Target: a stress protein from Pseudomonadota, possibly a single domain of it.

Target sequence: MLQHYVFIKYQDHTPADHIDTFIEKMQALKDRIEEIKTLHIGRDELKEARSWDLILDMQFASIEDLRRYQVHPEHQAIMAFNDPHVADVGAIDFGQ

Starting nanobody, numbered sequentially along the chain: QVKLQESGGGLVQPGGSLRLSCASSVPVSSLWFMGWYRQAPGKQRELVAGITSDGSTTYADSVKGRFTISRDDAKNTVFLQMNSLTTEDTAVYYCNAQRYEGPRLRWYWGQGTQVTVSS

The predicted pose of the binder on its target:
């Protein structure tokens, strides 16, 4: 099982609607992309200088399945929707 | 910087074919993902077809069997062969490239090329 964490920081003045819509679109993907074994999304509440804005907590069966998810057309569409508002992204991937 | 230059758009009748080209200013093999998005008036931009650095391809369901993405590493160019076109394929087609630059995946876009399917 591959654990996939993604941290997202949004640009200043990103509308709250945008982030809400991104979360909804990602949650809907769980039912459409078989490779996604688990999906949990957390939104930061402390809002400190060191804070990220959003975390995606995902599990895949393998690195190969993560790659299939990454290029899947429905995921790509969501990334194209989200990318203009993103300031920074961090990621970590590890096996269980 | 990655610069993308598209060509091959135009007007075509239903059932016809077009071939789009996208030339990259950097080696295509250095790009994690390269592909074609399209946007019709009043609709969101959607991925049509993509190809990874290792040559794997992906297609939107609406174009499977009709469109073929390919790449020529010697020419730093990605092609989209579009067959059996319908009026629903009318859109601006954008070349897209995605490259890791340090820890970040950066997205680059061409200016777009119009494809119009009309009798």
């Amino acid at each position: 099982m591959l654990q996939h964490y993604v941290f997202i920081k949004y640009q200043d003045h990103t509308p709250a609607d945008h982030i809400d819509t991104f979360i909804e679109k990602m949650q809907a993907l769980k039912d459409r992309i078989e490779e996604i074994k688990t999906l949990h999304i957390g939104r930061d509440e402390l809002k400190e200088a060191r804070s990220w804005d959003l975390i995606l907590d995902m599990q895949f069966a393998s690195i190969e399945d993560l790659r299939r998810y990454q290029v899947h057309p429905e995921h790509q569409a969501i990334m194209a929707f989200n990318d203009p508002h993103v300031a920074d992204v961090g990621a970590i991937d590890f096996g269980q | 910087q990655v610069k993308l230059q598209e060509s091959g758009g135009g007007l075509v009748q239903p059932g016809g074919s077009l071939r789009l080209s996208c030339a990259s200013s950097v080696p295509v093999s250095s790009l994690w993902f390269m592909g074609w998005y399209r946007q019709a008036p009043g609709k969101q931009r959607e991925l049509v077809a993509g190809i990874t650095s290792d040559g794997s391809t992906t297609y939107a369901d609406s174009v499977k069997g009709r469109f073929t993405i390919s790449r020529d590493d010697a020419k730093n160019t990605v092609f989209l062969q579009m067959n059996s076109l319908t009026t629903e394929d009318t859109a601006v087609y954008y070349c897209n490239a995605q490259r890791y630059e340090g820890p970040r995946l950066r997205w680059y876009w061409g200016q777009g090329t119009q494809v119009t399917v009309s009798s």

All structures and outcomes here are computed predictions, untested by experiment.

## Mutant 1

With the starting nanobody as the template, what follows from Phe33 to Gly in CDR1 and Arg104 to Pro in CDR3?

Prediction: Affinity decreases sharply, and no reliable pose emerges. Phe33 rests against the target's Val71 and Gln76, while Arg104 only grazes its Ala87 and Asp88. Glycine removes a packing surface and proline constrains the loop, so either could be responsible.

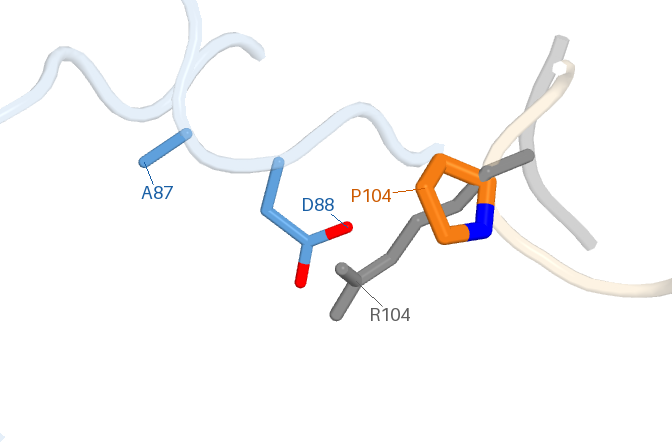
Arg104 to Pro, overlaid on the template's pose near target Ala87 and Asp88, with the old side chain gray, the new one orange and the target blue. Each close-up shows one of several predicted models, with close polar atoms joined by dashes; the text goes by what most predictions agree on, which may be fewer bonds.

## Mutant 2

How does Phe33 to Leu fare with Thr58 to Met in CDR2?

Prediction: The mutant is inferior by the score, and its placement is uncertain. Both original residues lie against the target's Val71. The replacements are hydrophobic, so greasiness alone seems insufficient here.

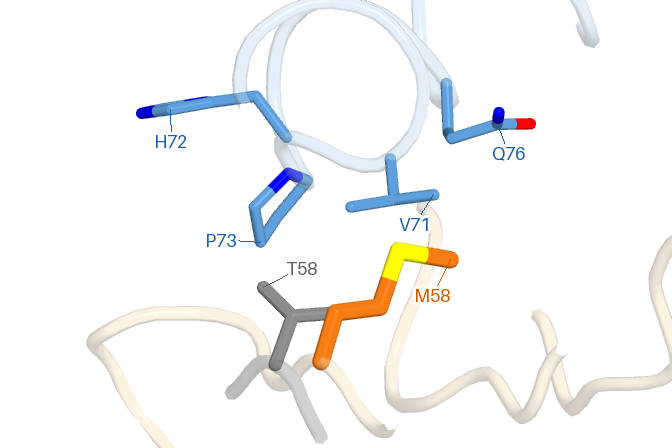
Thr58 to Met beside target Val71, His72, Pro73 and Gln76.

## Mutant 3

What about Trp32 to Tyr in CDR1, with Thr52 to Tyr and Thr58 to Trp in CDR2?

Prediction: Binding is far less likely, by the model, which finds no dependable pose. Trp32 covers the target's Gln70 and Val71, and both threonines reach Val71, Thr52 only lightly. Two new rings may crowd this spot, or tyrosine may replace Trp32 poorly.

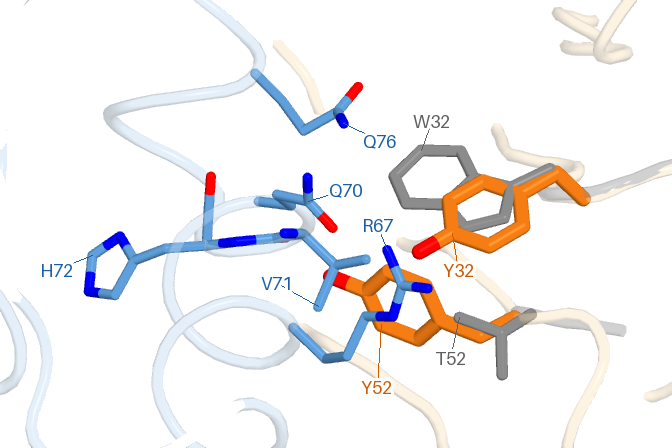
Trp32 to Tyr and Thr52 to Tyr, overlaid on the template's pose near target Arg67, Gln70, Val71 and Gln76.

## Mutant 4

What comes of Thr52 to Phe together with Trp107 to Phe in CDR3?

Prediction: Affinity increases, and this mutant becomes the template. Where Thr52 brushed the target's Val71, Phe52 packs against both Val71 and Arg67, plausibly because a flat ring suits valine and the long arginine side chain. Phe107 gives up tryptophan's packing on target Met79, Ala80 and Asp83, only skimming Gln76 and Ala80.

The pose shifts, and the binder's framework Tyr37 gains a hydrogen bond to the Val71 backbone and contact with target Pro73. Neither edit can be credited alone.

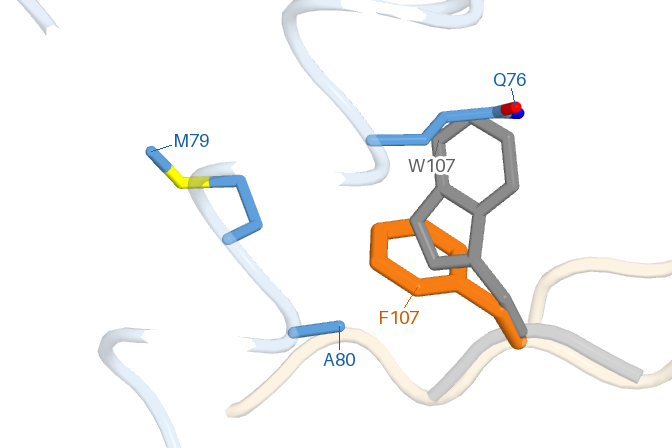
Trp107 to Phe near target Gln76, Met79 and Ala80, with the old binder overlaid on the new pose.

## Mutant 5

Does Tyr59 to Lys in CDR2 make a difference?

Prediction: Affinity is about unchanged, and the template stays. Tyr59 hydrogen-bonds through its backbone to the target's Arg68, which Lys59 merely brushes. Neither that bond nor the ring appears essential.

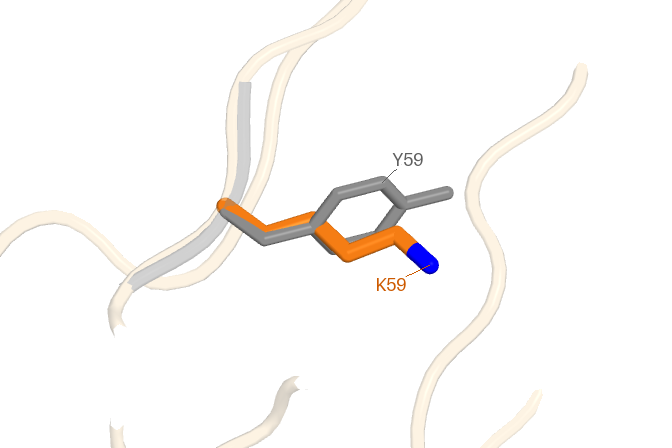
Tyr59 to Lys, with no target residue close enough to draw.

## Mutant 6

What happens with Trp32 to Ile plus Gln98 to Arg in CDR3?

Prediction: By the score, this pair is far inferior. Ile32 makes no lasting contact where tryptophan covered the target's Gln70 and Val71. Arg98 lightly touches Val71 and Gln76, as glutamine did, and also Gln70. The binder's Tyr37 and Tyr59 lose hydrogen bonds to Val71 and Arg68, respectively. Isoleucine may be too small to stand in for the indole ring.

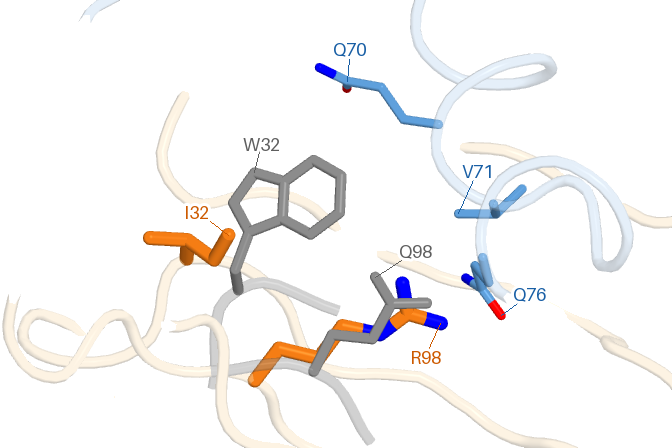
Gln98 to Arg and Trp32 to Ile beside target Gln70, Val71 and Gln76.

## Mutant 7

How do Trp32 to Asp and Phe52 to Glu perform?

Prediction: A large decrease in affinity follows, with no trustworthy pose. The two rings share the target's Val71, with Trp32 also on Gln70 and Phe52 on Arg67. Glutamate could in principle pair with Arg67, but carboxylates are costly to bury and probably cover valine poorly.

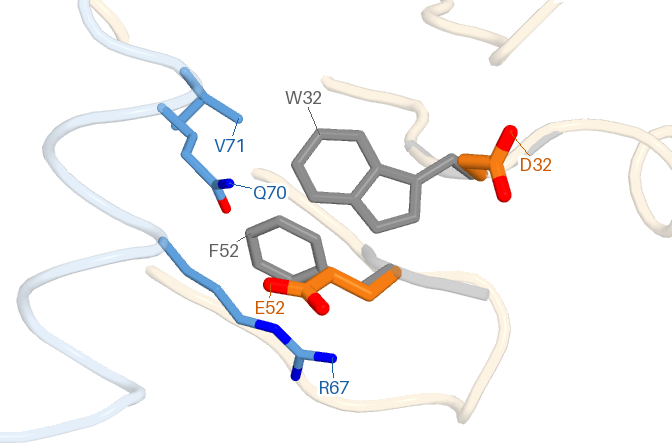
Trp32 to Asp and Phe52 to Glu, overlaid on the template's pose near target Arg67, Gln70 and Val71.

## Mutant 8

What is the effect of Phe52 to Asp with Asp54 to Thr, both in CDR2?

Prediction: The model finds binding about equally likely, so the template is retained. Phe52's packing and Asp54's salt bridge to the target's Arg67 both vanish, and neither replacement holds a contact. The pose shifts, bringing the binder's Phe33 onto target Gln76 and its Tyr37 onto Ala80 and the Gln76 backbone. These contacts, also seen in the starting design, may compensate.

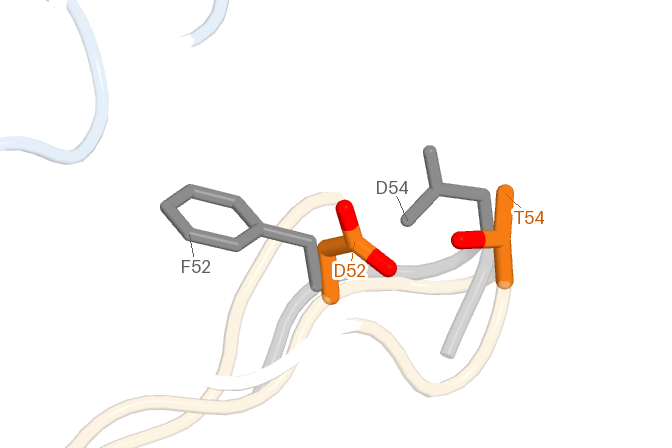
Phe52 to Asp and Asp54 to Thr, with the old binder overlaid on the new pose and no target residue close enough to draw.

## Mutant 9

Where do Phe52 to Leu, Tyr59 to Phe and Arg104 to Gln lead?

Prediction: Affinity decreases steeply, and the complex cannot be placed with confidence. In the template, Arg104 lies against the target's Val86 and hydrogen-bonds to its backbone, which shorter glutamine may not reach. Position 59 has already tolerated lysine, so suspicion falls more on the other two edits.

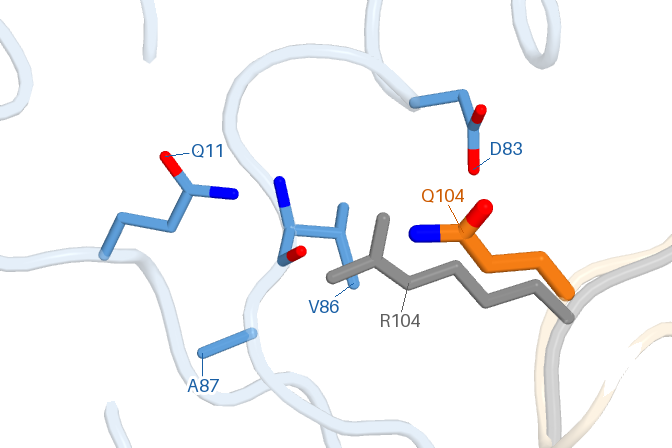
Arg104 to Gln, overlaid on the template's pose near target Gln11, Asp83, Val86 and Ala87.

## Mutant 10

What results from Trp32 to His, Asp54 to Leu and Phe107 to Tyr?

Prediction: The mutant is much less likely to bind, by the model, and has no settled pose. Histidine offers the target's Gln70 and Val71 a smaller, more polar ring, and leucine cannot form Asp54's salt bridge to Arg67. Tyrosine adds a hydroxyl where Phe107 skimmed Gln76 and Ala80. The effects cannot be separated.

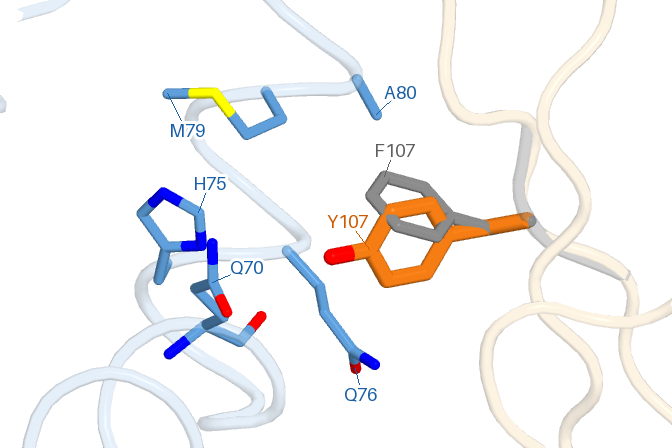
Phe107 to Tyr, overlaid on the template's pose near target Gln70, His75, Gln76, Met79 and Ala80.

## Mutant 11

How about Phe33 to Met, Asp54 to Trp and Phe107 to Ser?

Prediction: This combination is markedly inferior by the score. Met33 still meets the target's Val71, and Ser107 just grazes Gln76. Trp54 lies against Arg67 in place of the salt bridge, and the binder's Ser56 loses its hydrogen bond to that arginine. Packing may be a poor substitute for this polar pairing.

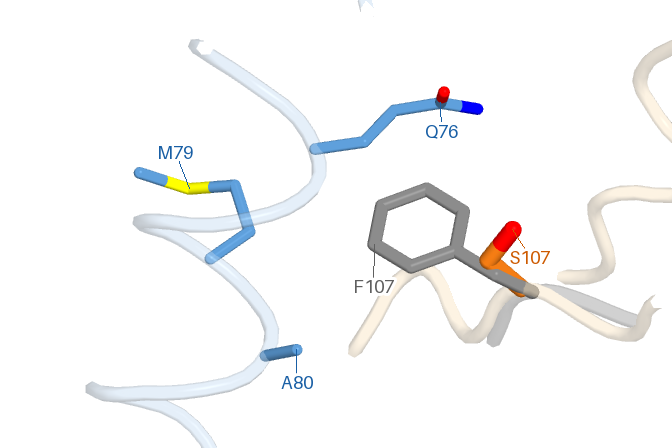
Phe107 to Ser beside target Gln76, Met79 and Ala80.

## Mutant 12

What do Phe52 to Leu and Ser56 to Thr in CDR2 bring?

Prediction: Affinity decreases greatly. Leu52 keeps the target's Val71 but misses Arg67, and Thr56 lacks serine's hydrogen bond to Arg67. The pose shifts, and the binder's Trp32 leaves Val71. Mutant 8 also gave up Arg67 contacts without penalty, so those losses do not fully explain the result.

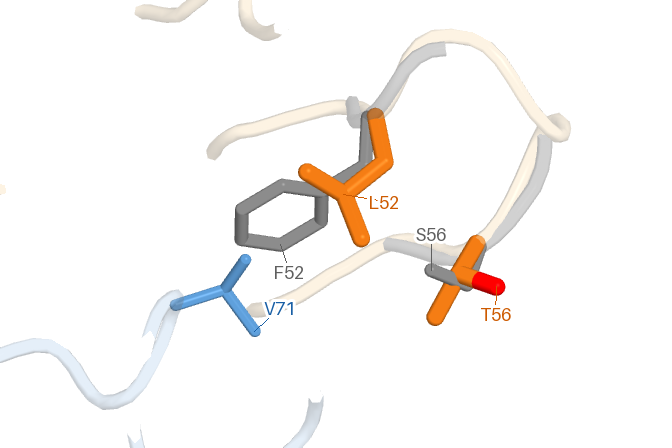
Phe52 to Leu and Ser56 to Thr near target Val71, with the old binder overlaid on the new pose.

## Mutant 13

How does the model treat Phe33 to Trp, Asp54 to Ser and Phe107 to Tyr?

Prediction: Binding becomes far less likely. Trp33 stays on the target's Val71, and Tyr107 packs more fully, on Gln76 and Met79. However, Ser54 drops the salt bridge to Arg67, and the binder's Ser56 and Tyr59 lose hydrogen bonds to Arg67 and Arg68. The loosened CDR2, or extra bulk at position 33, may outweigh the added packing.

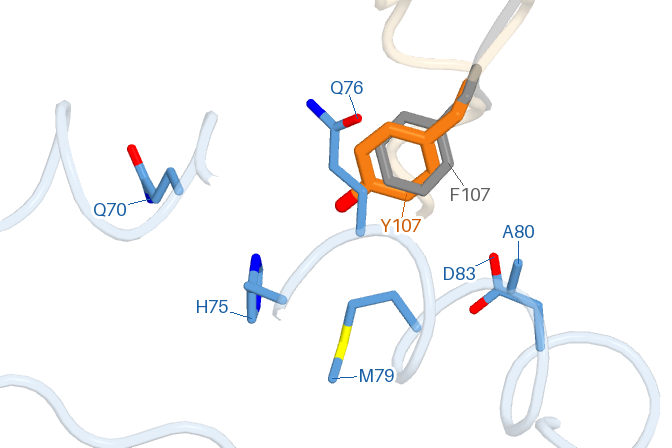
Phe107 to Tyr among target Gln70, His75, Gln76, Met79, Ala80 and Asp83.

## Mutant 14

What does Phe33 to Asn do alone?

Prediction: Affinity decreases by a wide margin. Asn33 scarcely reaches the target's Val71, and neighboring Trp32 loses its hold on it too, although the binder's Asn96 gains a hydrogen bond to target Gln76. The phenyl ring probably both covers the valine and supports Trp32, which a small amide cannot do.

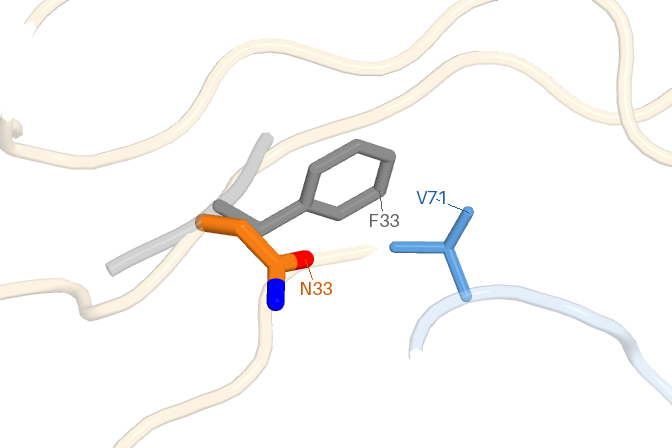
Phe33 to Asn beside target Val71.

## Mutant 15

And Gln98 to Arg by itself?

Prediction: The mutant is superior by the score and becomes the template. Arg98 adds a light touch on the target's Gln70 to those on Val71 and Gln76. Elsewhere, the binder's framework Lys64 forms a salt bridge with target Glu64, and its Pro103 settles on Ala87, while Trp32 and Tyr37 lose Val71 contacts. The benefit may therefore be indirect. This result also points to Trp32 to Ile as the damaging edit in mutant 6.

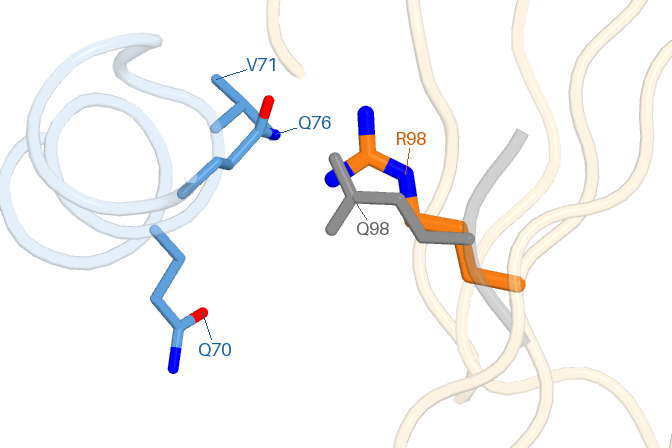
Gln98 to Arg beside target Gln70, Val71 and Gln76.

## Mutant 16

What follows from Asp54 to Tyr, Ser56 to Leu and Phe107 to Lys?

Prediction: By the model, the mutant is much less likely to bind, and no clear pose forms. The edits remove both polar partners of the target's Arg67 and put a charge where Phe107 now packs on Gln76. Either change could unsettle the interface.

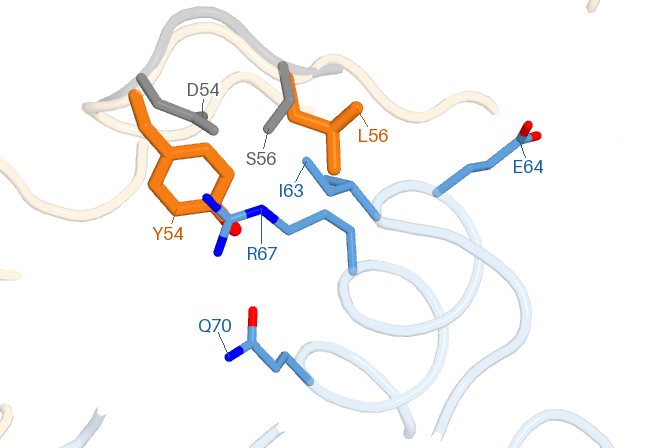
Asp54 to Tyr and Ser56 to Leu, overlaid on the template's pose near target Ile63, Glu64, Arg67 and Gln70.

## Mutant 17

What happens with Thr58 to Ile, Arg98 to Ser and Arg104 to Trp?

Prediction: Affinity increases, and all three edits are kept. Where threonine grazed the target's Arg68, Ile58 packs on Glu64 and Arg68, presumably along their nonpolar stems. Ser98 makes no stable contact. Trp104 trades arginine's salt bridge to Asp83 and hydrogen bonds to the target backbone for broad packing across Asp83, Val86 and Ala87.

The pose shifts, restoring the Val71 contacts of the binder's Trp32 and Tyr37, while its Asp61 and Lys64 lose salt bridges. Added nonpolar contact may explain the gain, but no edit is isolated.

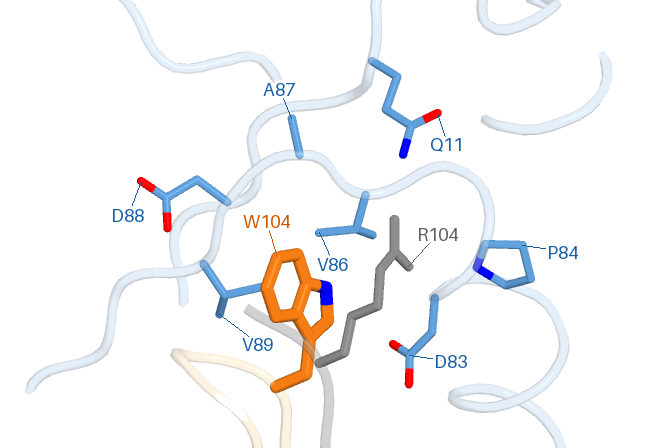
Arg104 to Trp among target Asp83, Pro84, Val86, Ala87, Asp88 and Val89.

## The resulting design

Mutant 17 is the best overall, far superior to the start by the score, with a confidently predicted interface. It carries Thr52 to Phe, Thr58 to Ile, Gln98 to Ser, Arg104 to Trp and Trp107 to Phe.

Final sequence: QVKLQESGGGLVQPGGSLRLSCASSVPVSSLWFMGWYRQAPGKQRELVAGIFSDGSTIYADSVKGRFTISRDDAKNTVFLQMNSLTTEDTAVYYCNASRYEGPWLRFYWGQGTQVTVSS

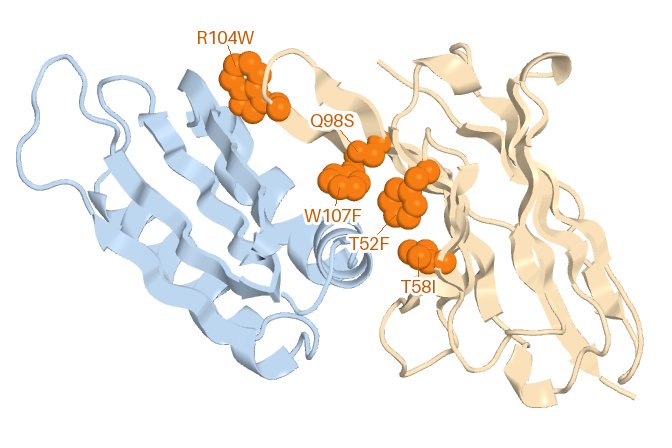
The final complex, with the target pale blue, the binder pale orange and side chains that differ from the start as orange spheres.

## What does this target want from a binder?

The predictions favor aromatic rings around the target's helical Val71, supplied by the binder's Trp32, Phe33, Phe52 and Phe107, with Tyr37 hydrogen-bonding to the Val71 backbone and to Gln76. The evidence is strongest for Trp32 and Phe33: every mutant replacing either fares worse, and single-edit comparisons argue against isoleucine at 32 and asparagine at 33.

At the target's Arg67, the favored arrangement combines Phe52 with the small polar partners Asp54 and Ser56, although a shifted pose can manage without Phe52 and Asp54. Nonpolar side chains appear to suit the edges, with Ile58 against target Glu64 and Arg68, Trp104 across Asp83 to Ala87, and Pro103 on Val89. The binder's Arg106 supplies a salt bridge to Asp83, and positions 59 and 98 allow some variety.

The predictions disfavor shrinking the CDR1 rings or making them polar and, less certainly, putting bulky residues at 54 or 56 or replacing Phe107 with serine, lysine or tyrosine. The binder's Lys64 ends up near the like-charged target Arg68, a possible repulsion that remains untested.